Antibody Fv swaps against spore protein SP21

The target is the bacterial spore protein SP21: MRYRRLTYTYTVTTSLPPWETFARPSVPPTHAWRPDADVFETREAYTVIVDLAGVTEDEVELLLYPNALVVQGARRPPRQEADGVYHVAGIRYGPFRLEVGFASAVVAERVTAHLERGMLRIELPKVGGAR

The starting heavy and light chains, each numbered sequentially from its first residue, are: VH: EVKLHQSGAELVNPGASVKISCKAPGYSYKKGRMEWVKQRPGHGLEWIGEINLRNGNTNYNEKFKDKATFTADTSSNTAYMQLSSLTSDDSAVYYCAKRPFRYWGQGTTVTVSS VL: DIELTQSPSSMYASLGERVTITCKASQDIGFFLNWFQQKPGKSPKTLIYHGNMLMDGVPSRFSGSGSGQDYSLIISSLEFEDMGIYYCLQTLHDPTTFGGGTKLELK

The two are predicted to dock like this:
């Protein structure tokens, strides 16, 4: 049985209002890999879930902009003996970067993040989303 | 932009101790490792070690293990470095930086008088 | 410990010139390399992190390239404000280590 594989180049287009130009995501470097992620939205908040297997929390950096989030850092390769050879080297290591744009502005002071079992969960409350 | 704020310059006697502070922004998602670096005039930079601001765990360069002691107040995102038994070789500018060295503190000059 | 060897140790260059500063690591550091600038009496300012990631607010004339053991900082068209000392550093293996610096002066 043959599987059809779909490869996505995920590019988040930030839709910032013209009056919020003092901060914006930078263009990602070509060697950085992009982690897979889900973005979930309620009336009150965004939830971003990022697959970062093998990454420790202190290796993750969040850059928060009024209408965008950048998740970046690095996944460290395992140390290997100098006289060994890889037969397969399929795991992406080194720097990574993910950019996520939001239609609604978020409250930076209330953003939380938790990395557990390789999954980074970020909660971003919206401006004006309080009950 | 992350701003790291270090305590002010110190003029101290040989044999004394000094404690330098470095404060980072207090957002919970920005806790990480604080790095300490020594720069002497006309010499290169040397990594002293690091402290994890979330849990207080330390990692020292073996060269500085008996010279520097790191502590942290995790509730305020403030790291501290104490330098003990000061000699003229300890006269330097000391920087904090947030791993992976994207942001640096302004530096703290320590001058050990003769 | 990983040694970082910068070249040249100092150089003179003209305005508008393309400048290349190199950093060679004693072993593969897998893009765990930063470039920072330091002006006299000032604190370090990171330009490039993780090989070629440009810090916000750093002019696009700065770029990083390279992989493995060999990395370069490139200034595509030198400006007066670019004078200072440039350093590389690696964060893959403890202890974190620094290059010896490259002093860039206007010709």
């Amino acid at each position: 049985m043959r599987y059809r594989r779909l490869t996505y180049t995920y590019t988040v287009t930030t839709s910032l209002p013209p009056w919020e130009t003092f901060a914006r995501p930078s263009v990602p470097p070509t060697h950085a890999w992009r982690p897979d992620a889900d973005v979930f939205e309620t009336r009150e908040a965004y939830t971003v879930i990022v697959d970062l297997a093998g990454v420790t929390e202190d290796e993750v950096e969040l850059l928060l902009y009024p209408n965008a989030l950048v998740v970046q850092g690095a996944r460290r390769p395992p140390r290997q003996e100098a006289d060994g050879v890889y037969h397969v080297a399929g795991i992406r290591y080194g720097p990574f970067r993910l950019e996520v744009g939001f239609a609604s502005a978020v409250v930076a002071e209330r953003v939380t993040a938790h990395l557990e079992r390789g999954m980074l969960r970020i909660e971003l409350p919206k401006v004006g989303g309080a009950r | 932009e992350v701003k790291l704020h270090q305590s002010g310059a110190e003029l101290v006697n040989p044999g004394a101790s000094v404690k330098i502070s470095c404060k980072a922004p207090g957002y919970s998602y920005k806790k990480g490792r604080m790095e300490w670096v020594k720069q002497r005039p006309g010499h290169g930079l040397e990594w002293i070690g690091e402290i994890n601001l979330r849990n207080g765990n330390t990692n020292y360069n073996e060269k500085f293990k008996d010279k520097a002691t790191f502590t942290a107040d995790t509730s305020s995102n403030t790291a501290y470095m104490q330098l003990s038994s000061l000699t003229s070789d300890d006269s330097a500018v000391y920087y904090c930086a947030k791993r992976p060295f994207r942001y640096w503190g302004q530096g703290t000059t320590v001058t050990v008088s003769s | 410990d990983i040694e970082l060897t910068q070249s040249p140790s100092s150089m003179y260059a003209s305005l508008g010139e393309r400048v290349t500063i190199t950093c060679k690591a004693s072993q593969d550091i897998g893009f765990f390399l930063n470039w920072f600038q330091q002006k006299p009496g000032k604190s370090p300012k990171t330009l490039i992190y993780h090989g070629n990631m440009l810090m916000d607010g750093v002019p696009s004339r700065f770029s990083g390239s390279g992989s493995g053991q060999d990395y370069s900082l490139i200034i595509s068209s030198l400006e007066f404000e670019d004078m200072g000392i440039y350093y590389c550093l690696q964060t893959l293996h403890d202890p974190t280590t620094f290059g010896g610096g490259t002093k860039l002066e206007l010709k």

All structures and binding effects described here are computed predictions, and none has been measured.

The first step is light G51L, at a CDR-L2 glycine with no consistent target contact. The G51L variant is predicted to bind worse, so the starting design remains the parent. The complex cannot be placed reliably, which leaves no contacts to interpret, though this loop may need glycine's small size or backbone freedom.

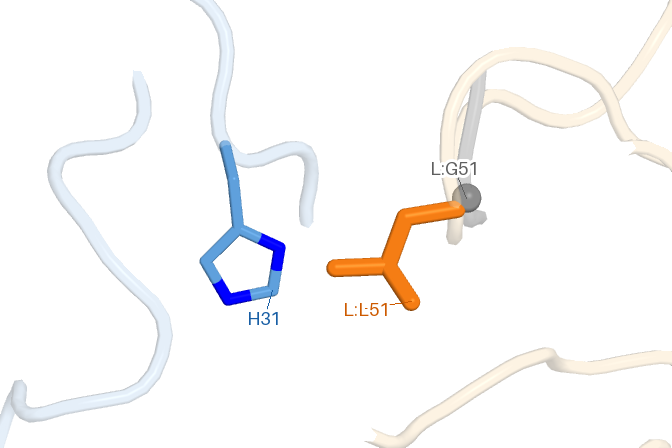
Light G51L near target His31, with the old side chain in gray, the new one in orange and target residues in blue. Only one of the repeated predictions is pictured each time, with dashes for its possible hydrogen bonds; the text counts only contacts that most of the models share.

The next step combines heavy R99D + heavy Y103H + light G51Q. Heavy Arg99, in CDR-H3, sits near the similarly charged target Arg76, while heavy Tyr103 and light Gly51 make no regular contact. Honestly, this mutant looks like a setback in predicted binding, and the parent stays. Again no dependable pose emerges. Replacing Gly51 is common to both steps so far, but the heavy swaps could also be responsible.

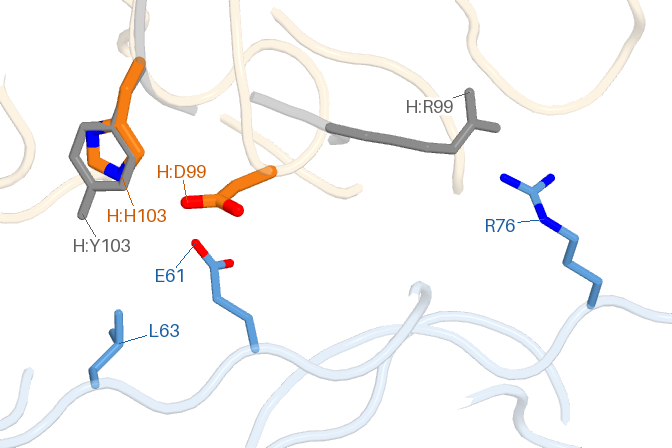
Heavy R99D + heavy Y103H laid onto the parent's pose, with target Glu61, Leu63 and Arg76.

Light G30I changes a CDR-L1 glycine that only grazes target Gly94 and Pro95. If you make this swap, predicted binding goes up, and the variant becomes the parent. Ile30 rests against target Pro77, and a branched hydrocarbon meeting a proline ring plausibly buries nonpolar surface that glycine cannot. The pose also shifts, letting heavy Arg99 form a salt bridge with target Glu59 and light His93 pack against target Arg79, so some of the benefit may be indirect.

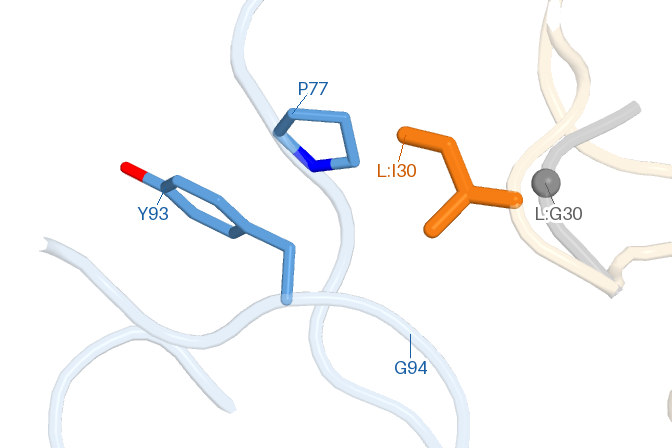
Light G30I with target Pro77, Tyr93 and Gly94.

Heavy R102S replaces a CDR-H3 arginine that forms a salt bridge with target Glu61. Modelled binding after R102S remains comparable, and the parent is kept. Ser102 makes no lasting contact, so the bridge appears to add little. Charge pairs often repay little more than the cost of pulling their partners away from water.

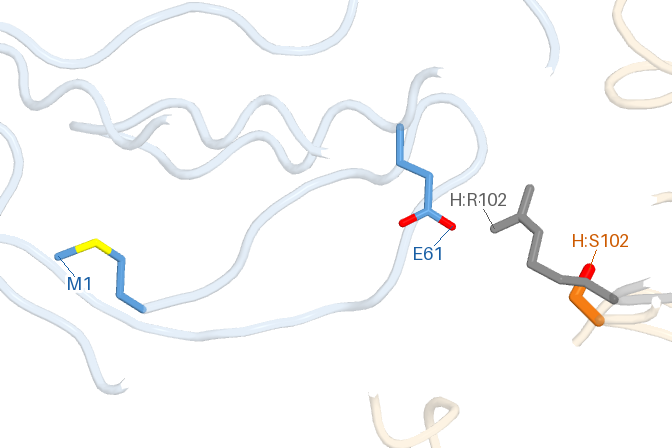
Heavy R102S with target Met1 and Glu61.

Light L92E puts an acid in place of a CDR-L3 leucine that packs against target Pro77. The predicted verdict is an equivalent binder, so the parent is unchanged. In a different pose, Glu92 forms a salt bridge with target Arg76. The new attraction may offset the lost packing, although the changed pose makes that accounting uncertain.

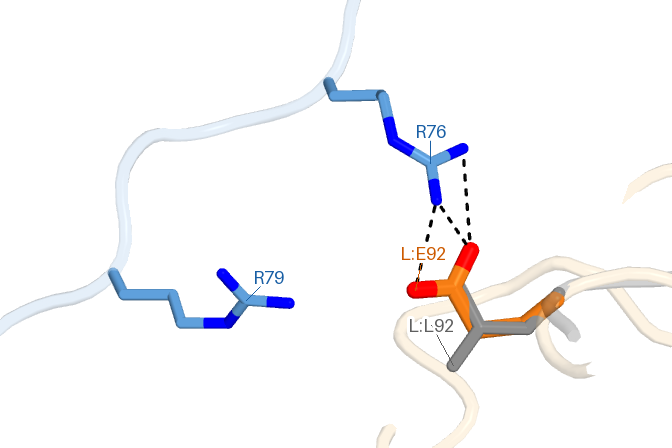
Light L92E with target Arg76 and Arg79, the parent laid onto the new pose.

Heavy Y103F removes the hydroxyl from a CDR-H3 tyrosine that has no stable contact with the target. The Y103F variant is predicted to bind about equally, and it is not adopted. The pose moves, but Phe103 likewise stays clear of the target, suggesting that the hydroxyl has no job at the interface.

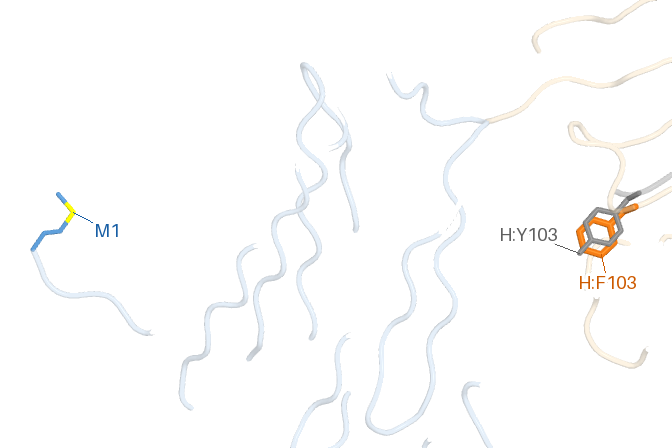
Heavy Y103F with target Met1.

Light L92S returns to the leucine lying against target Pro77. Honestly, this mutant looks like a loss in computed binding, and Leu92 stays. Ser92 makes a backbone hydrogen bond to target Arg76 but gives up the proline packing. As the pose shifts, light Ile30 and Phe32 reach target Tyr93 and Arg75, respectively, but light His50 and Asn52 lose contacts with target His31. The heavy Arg99 bridge to target Glu59 also breaks, and heavy Arg33 approaches the positive target Arg76. Position 92 seems to need a useful side-chain contact, either leucine's packing or glutamate's charge pair, and serine supplies neither.

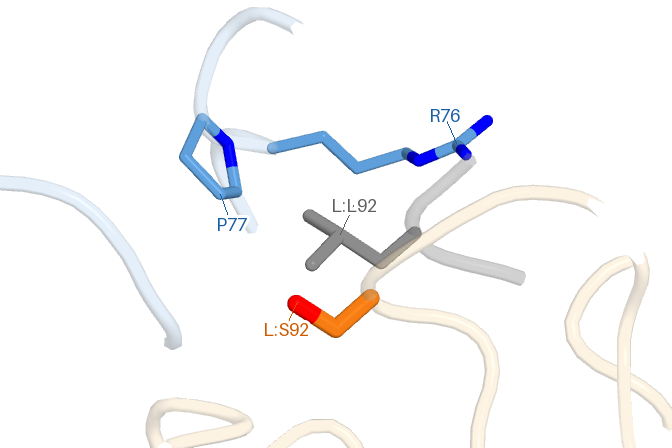
Light L92S with target Arg76 and Pro77.

Next comes heavy R99S + light F32R + light D56F. Heavy Arg99 pairs with target Glu59 while lying near Arg76. Light Phe32, in CDR-L1, packs against target Ala74, Arg76 and Gly94, and light Asp56, in CDR-L2, contacts target Arg4 through packing and a salt bridge. If you make these swaps, predicted binding falls sharply, so none is kept. No trustworthy pose is found. Putting arginine beside target Arg76 is a plausible problem, but the loss of aromatic packing and salt bridges cannot be separated from it.

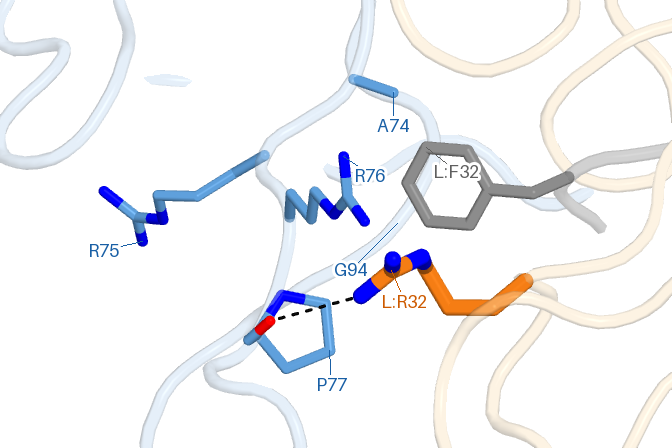
Light F32R with target Ala74, Arg75, Arg76, Pro77 and Gly94.

Light H93Y alters the CDR-L3 histidine resting on target Arg79. Predicted binding after H93Y is essentially unchanged, and the parent stands. Tyr93 packs against the same arginine, and a shift in pose brings light His50 against target Ala74. Either flat ring can apparently do this job.

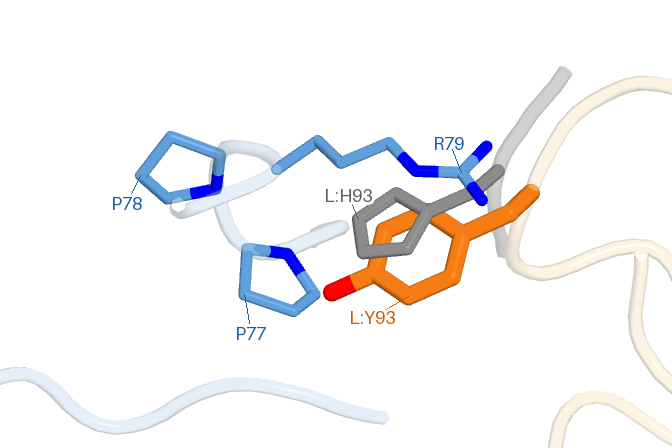
Light H93Y with target Pro77, Pro78 and Arg79.

The following step is heavy R33Y + heavy P100R + light F32K. Heavy Arg33, in CDR-H1, forms a salt bridge with target Asp58, heavy Pro100 has no persistent contact, and light Phe32 lies against target Ala74, Arg76 and Gly94. The computed verdict is a severely impaired binder, and the parent is retained. The pose is too uncertain to read. Both variants that trade Phe32 for a positive side chain fare badly, hinting that the ring matters, but each carries other swaps that could explain the drop.

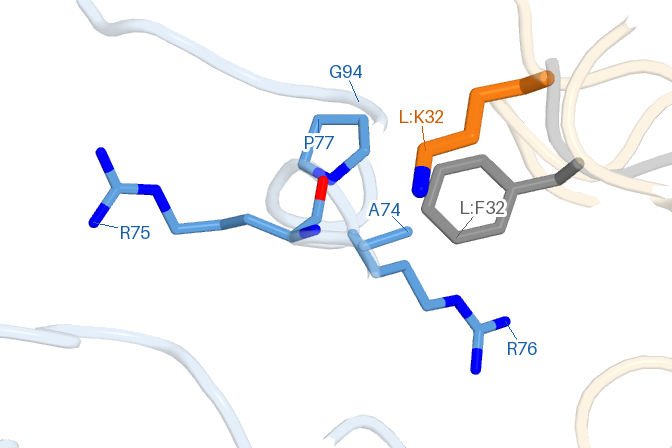
Light F32K with target Ala74, Arg75, Arg76, Pro77 and Gly94.

Now consider light N52S + M53F + T91H. In CDR-L2, Asn52 packs against and hydrogen-bonds to target His31, while Met53 only brushes target Gln72 and Arg97. In CDR-L3, Thr91 makes a backbone hydrogen bond to target Arg76. This variant is predicted to bind better, and it becomes the parent with all three swaps.

In the shifted pose, Ser52 merely skims target Pro29, but Phe53 packs against target Pro29, Gln72 and Pro95. His91 keeps the backbone bond to target Arg76 and adds further hydrogen bonding to it, while light His50 settles against target Ala74. A broad, rigid ring may cover the proline-bearing surface better than flexible methionine, though this step alone cannot assign credit.

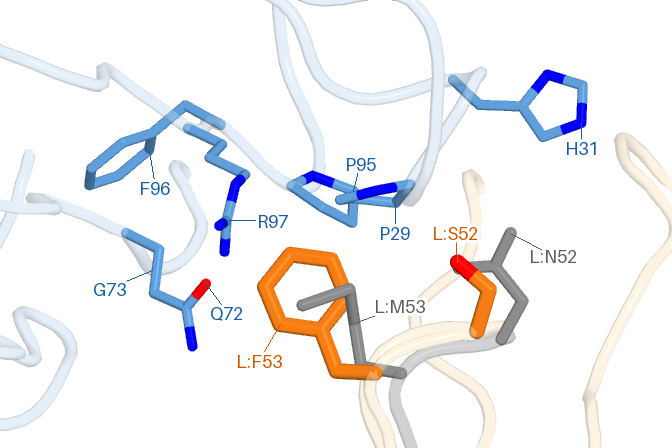
Light M53F + N52S with target Pro29, His31, Gln72, Pro95 and Arg97.

Heavy R99Y changes an arginine that, in this parent, sits near target Arg76 without its earlier salt bridge. Honestly, the R99Y mutant looks like an improvement in predicted binding, and it takes over as the parent. Tyr99 packs against target Asp58 and hydrogen-bonds to Arg76, so a likely repulsion gives way to favorable contacts. With the pose adjusted, heavy Arg33 gains a backbone hydrogen bond to target Asp58 and a salt bridge to Glu59, although it also nears Arg76. Light His91 loses its added bond to that arginine. The earlier R99D and R99S came with other swaps, so they cannot tell us whether removing the positive charge would suffice.

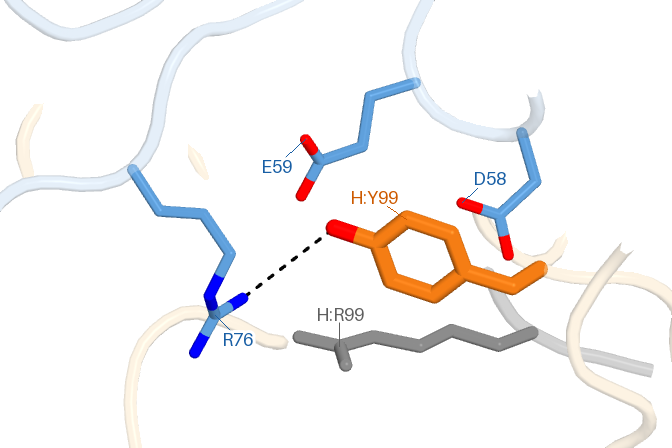
Heavy R99Y with target Asp58, Glu59 and Arg76.

Heavy G32S adds a side chain to a CDR-H1 glycine in marginal contact with target Asp58. If you make this swap, expected binding goes down, so Gly32 stays. Ser32 forms a backbone hydrogen bond to target Asp58, but the pose shifts and neighboring heavy Arg33 loses its bridge to target Glu59. The new bond may cost more in loop positioning than it returns.

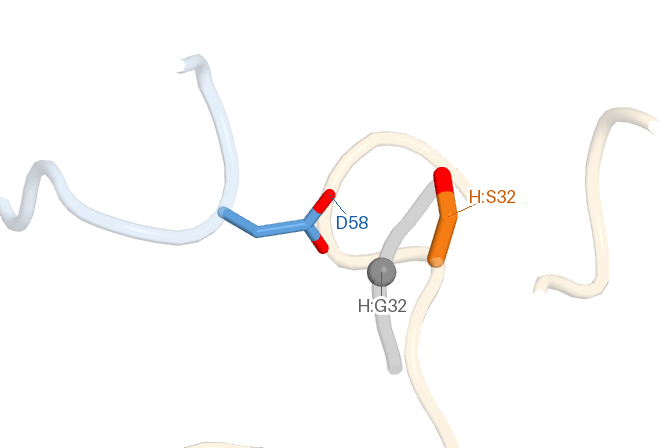
Heavy G32S with target Asp58.

Light Y49W enlarges a framework tyrosine that hydrogen-bonds to target Glu61 and Gln72 and also packs against Glu61. Modelled binding after Y49W deteriorates, and the swap is dropped. In an altered pose, Trp49 packs against target Glu61 and Gly73 without those hydrogen bonds. These polar strand residues seem better served by a well-placed hydroxyl than by extra aromatic surface.

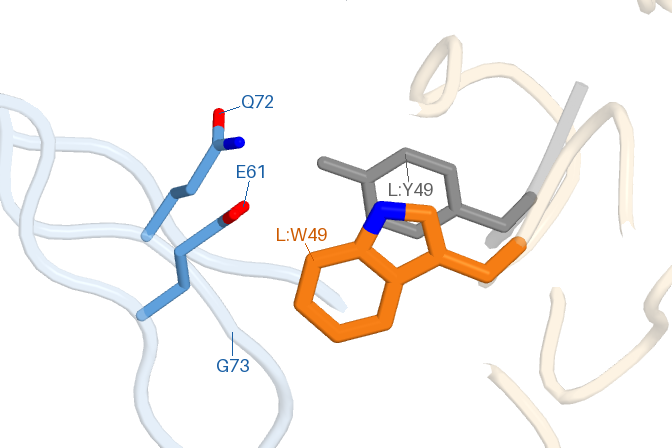
Light Y49W with target Glu61, Gln72 and Gly73.

Light F31V shrinks a CDR-L1 residue that packs against target His31 and Pro95. The predicted verdict is an impaired binder, leaving the parent in place. Val31 still touches target Pro95 but no longer reaches His31. The pose moves, and light His50 and Phe53 lose target Pro95 and Ala32, respectively. Light Phe32, Phe53 and Asp94 gain contacts with target Pro77, Gly73 and Arg79, in that order, but these apparently do not compensate for the missing ring.

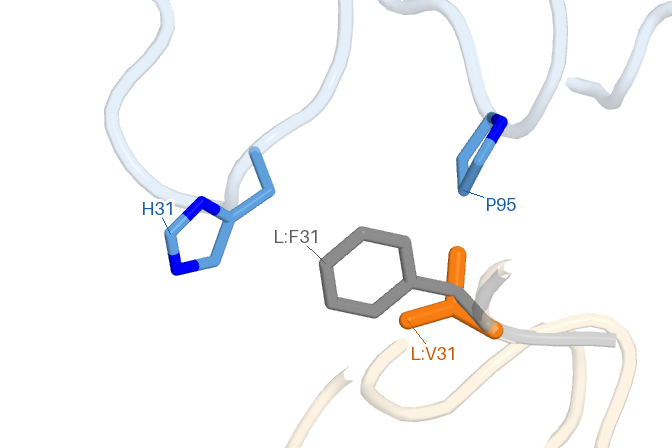
Light F31V with target His31 and Pro95.

The next combination is heavy S28D + heavy R33K + light F53M. Heavy Ser28, in CDR-H1, has no regular target contact. Heavy Arg33 forms salt bridges with target Asp58 and Glu59, makes a backbone bond to Asp58 and lies near Arg76. Light Phe53 covers target Pro29, Ala32, Gln72 and Pro95. This variant is predicted to bind far worse, and the parent is kept.

In the shifted pose, Asp28 remains out of contact, Lys33 hardly reaches target Asp58, and Met53 only grazes target Pro95 and Phe96. Light His50 also loses target Gly73. Lysine keeps the charge but lacks arginine's broad bonding group, and methionine again makes little contact. Either change could account for much of the decline.

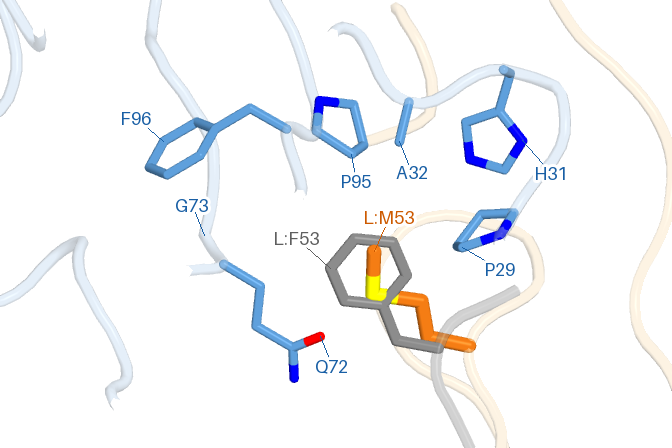
Light F53M with target Pro29, Ala32, Gln72, Pro95 and Phe96.

The best design overall carries heavy R99Y and light G30I + N52S + M53F + T91H. It is predicted to bind far better than the start, with moderate confidence in the modelled interface.

Its sequences are: VH: EVKLHQSGAELVNPGASVKISCKAPGYSYKKGRMEWVKQRPGHGLEWIGEINLRNGNTNYNEKFKDKATFTADTSSNTAYMQLSSLTSDDSAVYYCAKYPFRYWGQGTTVTVSS VL: DIELTQSPSSMYASLGERVTITCKASQDIIFFLNWFQQKPGKSPKTLIYHGSFLMDGVPSRFSGSGSGQDYSLIISSLEFEDMGIYYCLQHLHDPTTFGGGTKLELK

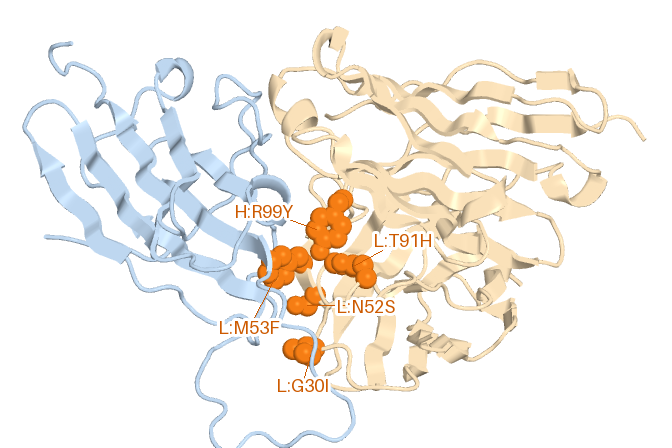
The whole final complex, with the target in pale blue, the binder in pale orange and side chains that differ from the start as orange spheres.

The predictions favor a light chain that covers the target's prolines and nearby strands with nonpolar and aromatic side chains. That means isoleucine at light 30 and leucine at light 92 against target Pro77, and phenylalanine at light 31 across target His31 and Pro95. With support only from combined swaps, it also means phenylalanine at light 32 beside target Arg76 and at light 53 over target Pro29 and Pro95.

For the polar contacts, the predictions favor tyrosine at light 49 for target Glu61 and Gln72, tyrosine at heavy 99 between target Asp58 and Arg76, and probably arginine at heavy 33 facing the acidic helix at Asp58 and Glu59. They tolerate serine at heavy 102, phenylalanine at heavy 103, glutamate at light 92 and tyrosine at light 93. They argue against replacing the glycines at light 51 and heavy 32, shrinking light 31 or 92, putting tryptophan at light 49, and, more tentatively, placing positive charge at light 32 or heavy 99, next to target Arg76.